Interviewer: How does a binder grip a helical surface where greasy and aromatic side chains lie among charged ones? That is the problem posed by coiled-coil-helix-coiled-coil-helix domain-containing protein 7 from Cloeon dipterum. Our binder is a nanobody, numbered sequentially along its chain.

The target sequence is: MRNDPAKLTSEYNNPCLKEQELSFKCMHDNNFDRDSCTNVFKNYQVCKEFWNHIKVQRRRDGIKPYMPPPEERDQIKSDYLNSRKKW

The starting nanobody is: QVQLVESGGGLVQAGGSLRLSCAASGSISRIQSVGWYRQAPGKQRELVAVIFSSGSTSYADSVEGRSTISSDNAKNTVYLQLSSLKPEDTAVYYCNAVVLPDDNFENFTPYWGQGTQVTVSS

A model of the two together, with the target as the first chain:
């Protein structure tokens, strides 16, 4: 599991992989009842919107890679929460 | 739009093994997860294992350590290997696929196969 190359590649390219998997898990655990998973689905959308905002900003600033590598992501999230930046 | 056909069920002695197959056809490009469920007589259908398009897997506690879900994308087939089978594993096993036509989970569509019977004798 840890050594699955496809999984490692997905995490690198998908900053919302955990939120996506939680959405699938919620569906399976709740027998596909959409109302039970509304908050989890919304959390995935918010995650995607946030990282798209970050990617767009880095592209404007010429900072590559445009999608931050995984090790920088926690700090970037924390900076936005602490500074109350909007996206 | 997605067809799922299970196979590999049958009668097996306790302690034995089976490999179940789920062949997918139709509009399969948007399948995001394939899972195996089972339903024993008088019980609700329960999740056994699921494999996601990322390659991640999840297993029910009742089969942890005794099952492996895997995929062969060239054949559009997902397998469930069951070992150390017990009489309580007796059930109809169903394949499930979840299609997500866009990247919005509110639009998900589940598809189901017709099931394959697994019977484990003492």
């Amino acid at each position: 599991m840890r050594n699955d190359p496809a999984k490692l590649t997905s995490e690198y390219n998908n900053p919302c992989l955990k939120e996506q998997e939680l959405s699938f898990k919620c569906m399976h655990d709740n027998n596909f009842d959409r109302d039970s998973c509304t908050n989890v689905f919304k959390n995935y959308q918010v995650c995607k919107e946030f990282w798209n905002h970050i990617k767009v900003q880095r592209r404007r600033d010429g900072i590559k890679p445009y999608m931050p590598p995984p090790e920088e992501r926690d700090q970037i999230k924390s900076d936005y929460l602490n500074s109350r930046k909007k996206w | 739009q997605v067809q799922l056909v299970e196979s590999g069920g049958g009668l097996v002695q306790a302690g034995g093994s089976l490999r179940l197959s789920c062949a997918a056809s139709g509009s399969i490009s948007r399948i995001q997860s394939v899972g195996w469920y089972r339903q024993a007589p008088g019980k609700q259908r329960e999740l056994v294992a699921v494999i996601f398009s990322s390659g991640s897997t999840s297993y029910a506690d009742s089969v942890e350590g005794r099952s492996t879900i895997s995929s062969d994308n060239a054949k559009n087939t997902v397998y469930l290997q069951l070992s150390s089978l017990k009489p309580e594993d007796t059930a109809v096993y169903y394949c499930n696929a979840v299609v997500l036509p866009d990247d919005n989970f509110e639009n998900f569509t589940p598809y189901w196969g017709q099931g394959t019977q697994v019977t484990v004798s003492s």

Designer: All the structures and effects here come from computation, and none from experiment. In the starting model, CDR1 and CDR2 meet the target's Glu21, Phe24 and His28, while CDR3 reaches across to its Met27, Phe32, Phe41, Tyr44 and Lys48. Each variant is compared with the baseline, the best design up to that point.

Interviewer: What does Pro110Val do, in CDR3?

Designer: It is predicted to be harmless, but no improvement, so the baseline stays. Valine rests against the target's Phe32 as proline does, which suggests that either small nonpolar side chain can serve.

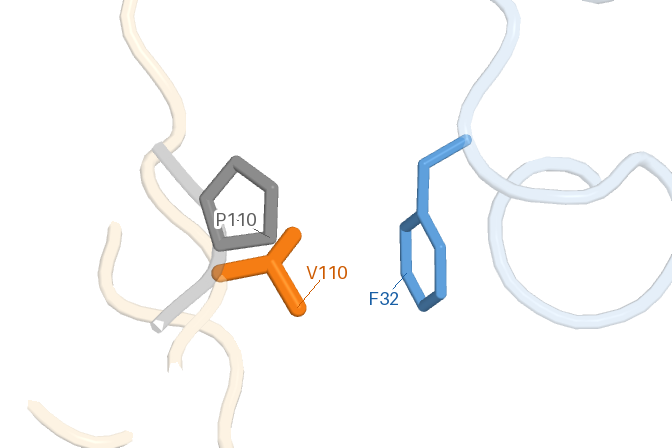
Pro110Val beside the target's Phe32, with the old side chain gray, the new one orange and target residues blue. Each close-up shows one of several predicted models, with close polar atoms joined by dashes; only those that persist from model to model count as bonds in the text.

Interviewer: And Glu106Asp, in the same loop?

Designer: That ranks level with the baseline and is not kept. Both residues hydrogen-bond to the target's Arg34 through the backbone, so shortening the side chain probably matters little.

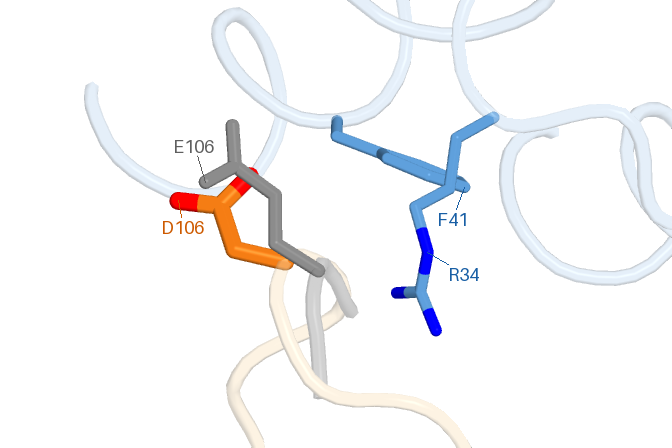
Glu106Asp with the target's Arg34 and Phe41.

Interviewer: What about its neighbor, with Phe105Tyr?

Designer: It is predicted to bind worse and is dropped. Phe105 nestles among the target's Gln20, Ser23, Phe24, Met27, Phe41 and Tyr44. The tyrosine variant cannot be placed reliably, so I can only infer that a hydroxyl is awkward in this largely nonpolar pocket.

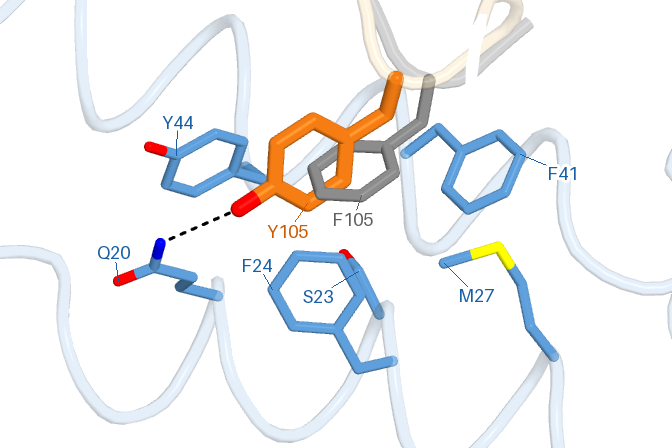
Phe105Tyr with the target's Gln20, Ser23, Phe24, Met27, Phe41 and Tyr44.

Interviewer: How does Asp103Ile/Phe105Ser fare, also in CDR3?

Designer: The calculation disfavors it, so the baseline stands. Asp103 forms a salt bridge with the target's Lys48 and a hydrogen bond with its Tyr44. An isoleucine side chain can do neither, and serine is too small to replace a ring. No dependable binding mode emerges, and either swap could be responsible.

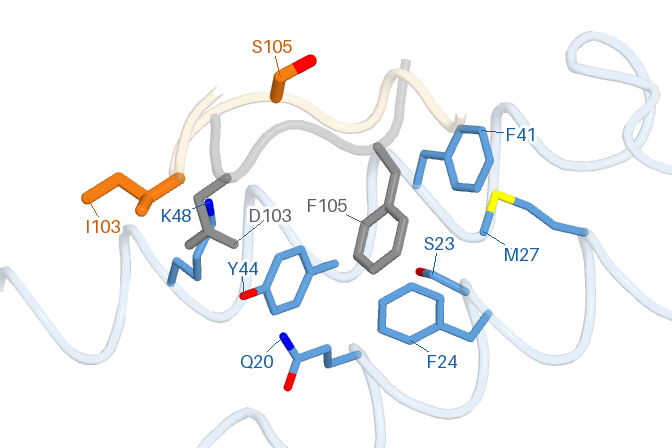
Asp103Ile/Phe105Ser laid onto the earlier design's pose, with target residues including Phe24, Phe41, Tyr44 and Lys48.

Interviewer: What happens in CDR1 with Gln32Asn?

Designer: It is expected to enhance affinity and becomes the baseline. The shorter amide still touches the target's Phe24, and the binder's Phe52 now meets the target's Glu21. The loops may settle more closely, though the contacts explain little of the gain.

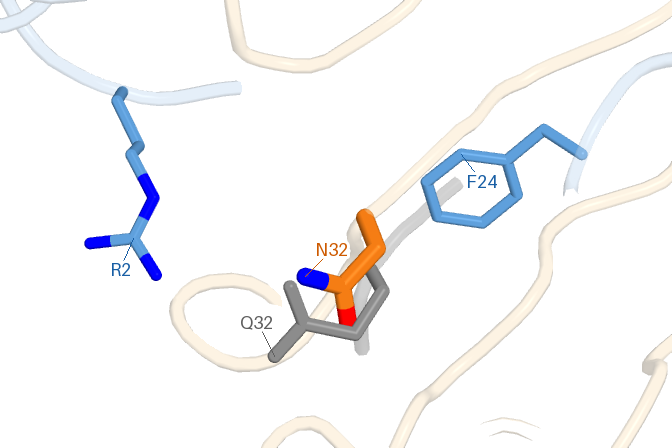
Gln32Asn with the target's Arg2 and Phe24.

Interviewer: What if Ser33Thr/Phe105Tyr goes onto that, pairing CDR1 with CDR3?

Designer: It ranks about even, and neither swap is retained. Thr33 keeps serine's contact with the target's Phe24 and adds a hydrogen bond to its His28. Tyr105 gives up most of the pocket, keeping the target's Phe41 and making a backbone hydrogen bond to its Arg34. A gain and a loss may be canceling.

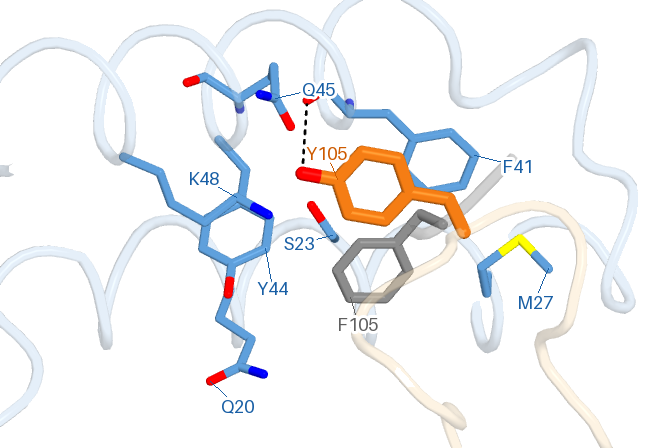
The Phe105Tyr swap of this pair, with target residues including Met27, Phe41 and Tyr44.

Interviewer: And a larger ring in CDR3, Phe108Trp?

Designer: That is expected to reduce affinity, so Phe108 stays. Tryptophan still lies against the target's Met27, Phe32 and Arg34, but loses Phe41 and the backbone hydrogen bond to Arg34. The binder's Glu106 loses its own bond to that arginine, suggesting that the extra bulk displaces the loop.

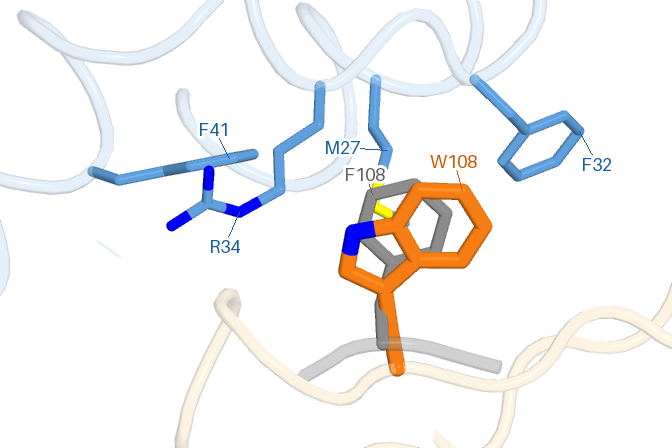
Phe108Trp with the target's Met27, Phe32, Arg34 and Phe41.

Interviewer: Asp103Glu keeps the charge. How does it rank?

Designer: Lower, and it is set aside. Glutamate retains only a backbone hydrogen bond to the target's Lys48. The salt bridge goes, along with the bonds to the target's Tyr44 and Gln45. Apparently one more methylene puts the carboxylate in the wrong place.

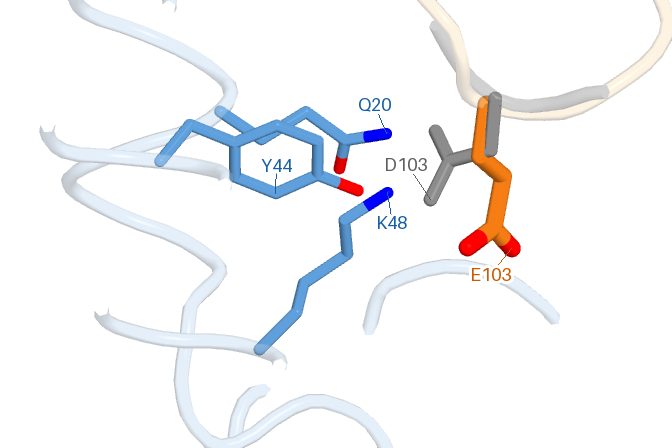
Asp103Glu with the target's Gln20, Tyr44 and Lys48.

Interviewer: What does Asn32Asp do in CDR1?

Designer: The calculation is indifferent to it, so asparagine remains. The similarly sized aspartate also touches the target's Phe24. Some contacts elsewhere lapse, including that between the binder's Phe52 and the target's Glu21, with no clear cost.

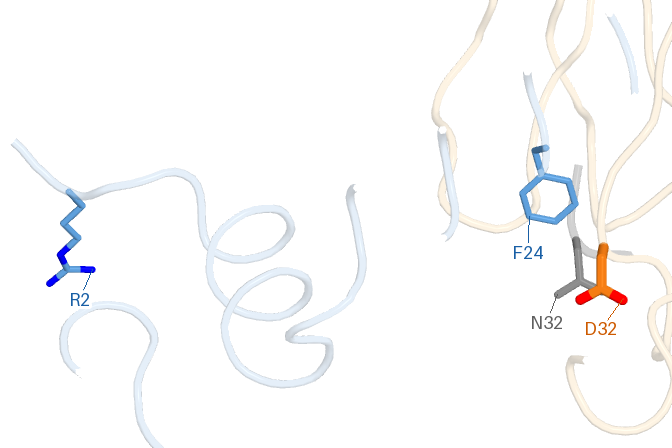
Asn32Asp with the target's Arg2 and Phe24.

Interviewer: And Phe105Tyr alone on the present baseline?

Designer: It is predicted to be harmful and is not adopted. Tyrosine sits among the target's Ser23, Phe24, Phe41 and Tyr44 but loses Gln20 and Met27, again suggesting a poorer fit. Since the same swap breaks even alongside Ser33Thr, the threonine probably compensates there.

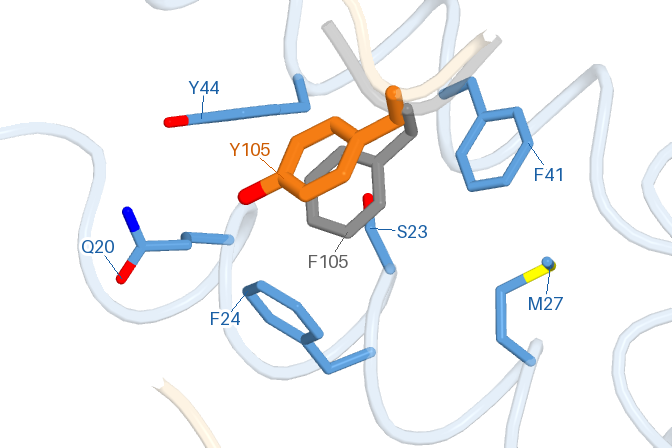
Phe105Tyr with the target's Gln20, Ser23, Phe24, Met27, Phe41 and Tyr44.

Interviewer: What comes of Phe105Met/Phe108Glu?

Designer: It ranks far lower and is discarded. The two CDR3 rings normally cover a patch that includes the target's Phe24, Met27, Phe32 and Phe41. A flexible chain and a charged one plausibly cover it poorly, but the model finds no trustworthy arrangement, and their effects cannot be separated.

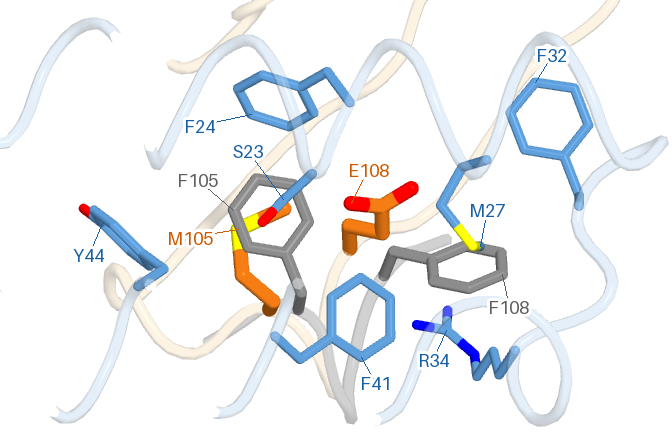
Phe105Met/Phe108Glu with target residues including Phe24, Met27, Phe32 and Phe41.

Interviewer: How about Ser33Thr/Phe52Tyr, across CDR1 and CDR2?

Designer: This pair is favored by the calculation, and both swaps enter the baseline. Thr33 again adds a hydrogen bond to the target's His28, while Tyr52 preserves phenylalanine's contacts with the target's Glu21 and Phe24. The binder's Val34 also reaches the target's Met1, although a few contacts elsewhere fade. The hydrogen bond is a plausible contributor, but neither swap is tested alone.

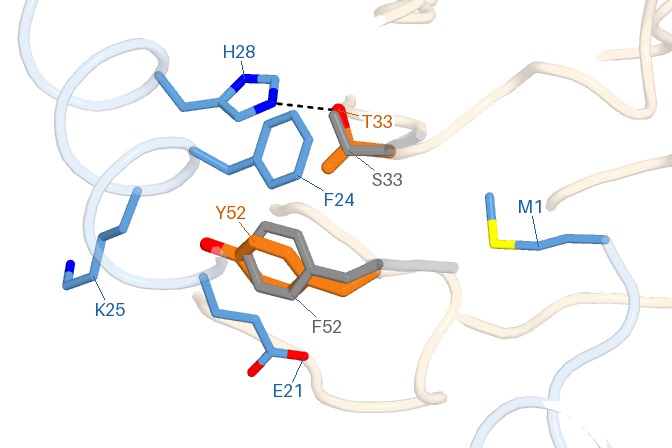
Ser33Thr/Phe52Tyr with the target's Met1, Glu21, Phe24, Lys25 and His28.

Interviewer: What does Ser54Thr bring to CDR2?

Designer: No appreciable change in rank, so serine stays. Threonine keeps the hydrogen bond to the target's Glu21 and also brushes its Thr9 and Leu17. The hydroxyl seems sufficient, with the added contacts earning nothing.

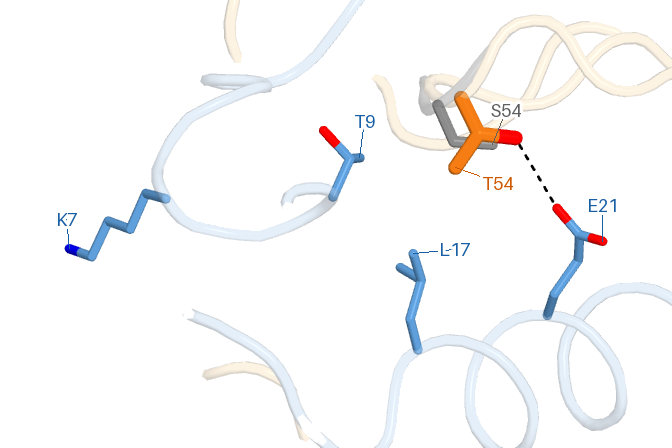
Ser54Thr with the target's Lys7, Thr9, Leu17 and Glu21.

Interviewer: And Tyr52Ser/Phe105Gln, in CDR2 and CDR3?

Designer: It is predicted to bind far worse, leaving the baseline as it is. Tyr52 and Phe105 both lean on the target's Phe24, whereas neither replacement holds a consistent contact with the target. The nanobody sits differently, losing hydrogen bonds from its Ser56 to the target's Glu21 and from its Asp103 to the target's Gln20 and Tyr44. Together, the rings may hold those polar groups in register.

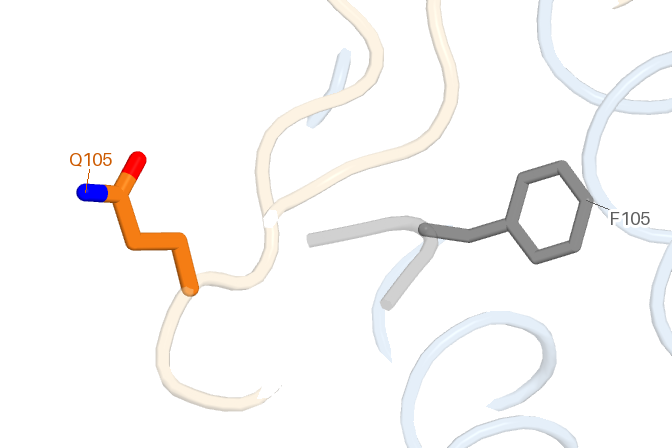
The Phe105Gln swap with the old binder laid onto the new pose, where no target residue is close enough to be drawn.

Interviewer: What is the outcome for Leu100Phe, in CDR3?

Designer: It ranks higher and is carried forward. Leucine touches the target's Phe24, while phenylalanine spans both Phe24 and Met27, probably covering that nonpolar stretch of helix more fully. The binder's Thr33 also settles against the target's His28, and its Ser58 against the target's Lys25. Meanwhile the binder's Asp103 trades some hydrogen bonds, and its Asn96 leaves the target's Phe32.

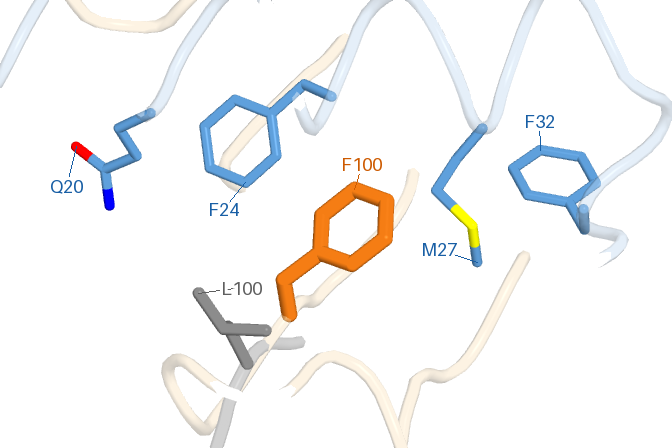
Leu100Phe with the target's Gln20, Phe24, Met27 and Phe32.

Interviewer: How does Thr33Glu/Ser53Tyr do, in CDR1 and CDR2?

Designer: It is strongly disfavored, and both swaps are dropped. Thr33 fits against the target's Phe24 and His28, while Ser53 only grazes its Met1 and Arg2. A longer, charged side chain and a bulky ring might crowd this area, but with no credible placement for the variant, that remains a guess.

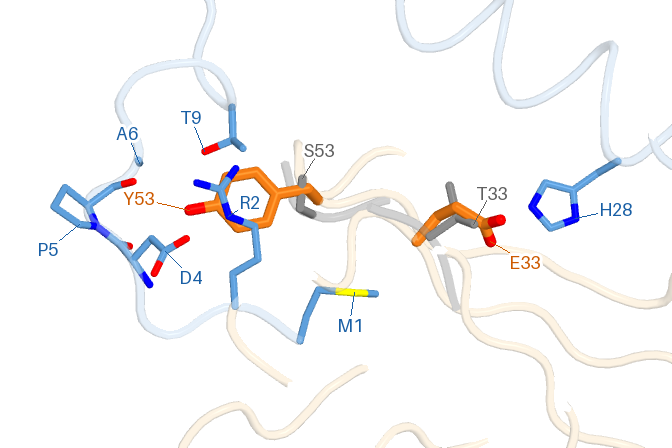
Thr33Glu/Ser53Tyr laid onto the earlier design's pose, with target residues including Met1, Arg2 and His28.

Interviewer: What about a positive charge in CDR2, Ser56Arg?

Designer: The predicted effect is neutral, and serine is kept. A hydrogen bond to the target's Glu21 becomes a salt bridge. The cost of removing water from the charges and restraining a long side chain may offset the attraction.

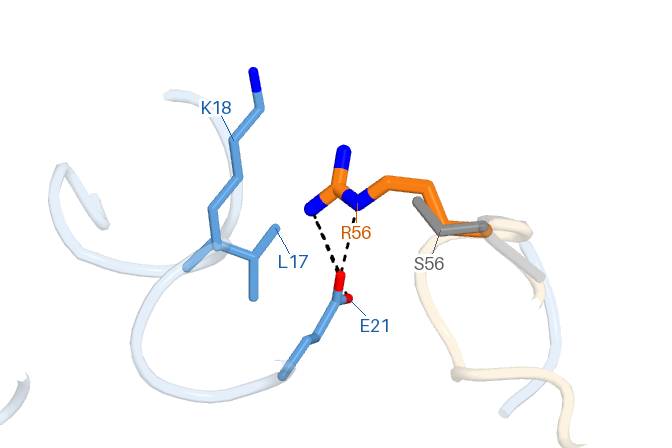
Ser56Arg with the target's Leu17, Lys18 and Glu21.

Interviewer: And Tyr52Trp, in the same loop?

Designer: It is expected to reduce affinity, so tyrosine stays. Tryptophan keeps the contacts with the target's Glu21 and Phe24 and adds Lys25, which the binder's Ser58 then loses. The contacts do not clearly explain the drop, though the larger ring may fit less comfortably.

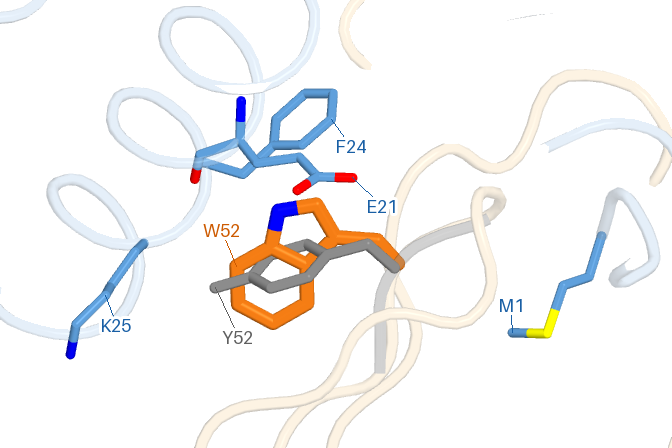
Tyr52Trp with the target's Met1, Glu21, Phe24 and Lys25.

Interviewer: Where does that leave the design?

Designer: The best overall is Gln32Asn/Ser33Thr/Phe52Tyr/Leu100Phe. It ranks far higher than the start, with moderate confidence in the modelled interface. Whether it really binds is unknown.

Its sequence is: QVQLVESGGGLVQAGGSLRLSCAASGSISRINTVGWYRQAPGKQRELVAVIYSSGSTSYADSVEGRSTISSDNAKNTVYLQLSSLKPEDTAVYYCNAVVFPDDNFENFTPYWGQGTQVTVSS

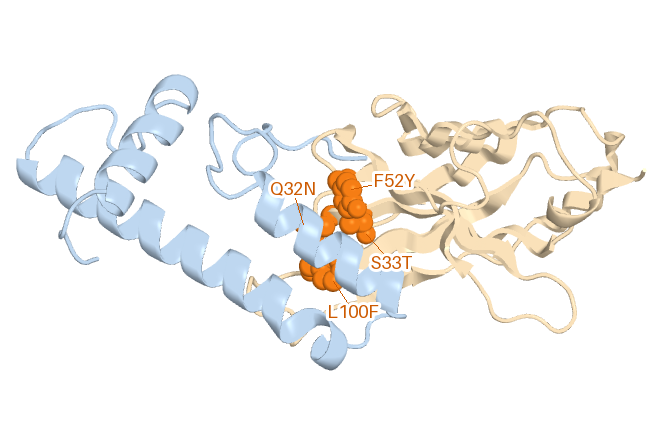
The whole final complex, with the target pale blue, the binder pale orange and side chains that differ from the start shown as orange spheres.

Interviewer: So what does this target want from a binder?

Designer: The predictions favor aromatic rings of moderate size over the target's Phe24, Met27, Phe32, Phe41 and Tyr44. On the binder, that means phenylalanine at 100, 105 and 108, with tyrosine at 52 beside the target's Glu21 and Phe24.

Around those rings, they favor short polar side chains on the binder. Asp103 pairs with the target's Lys48 and Tyr44, Thr33 joins the framework's Tyr37 in hydrogen-bonding to the target's His28, and Ser54 and Ser56 engage its Glu21. At binder position 32, asparagine or aspartate is preferred to glutamine. Positions 54, 56, 106 and 110 tolerate the swaps tried without benefiting.

The predictions argue against tryptophan at 52 or 108, tyrosine at 105 and glutamate at 103. They also disfavor every pair of swaps that removes the ring at 105, and the combination of glutamate at 33 with tyrosine at 53. On this surface, fit appears to count for more than added bulk or charge.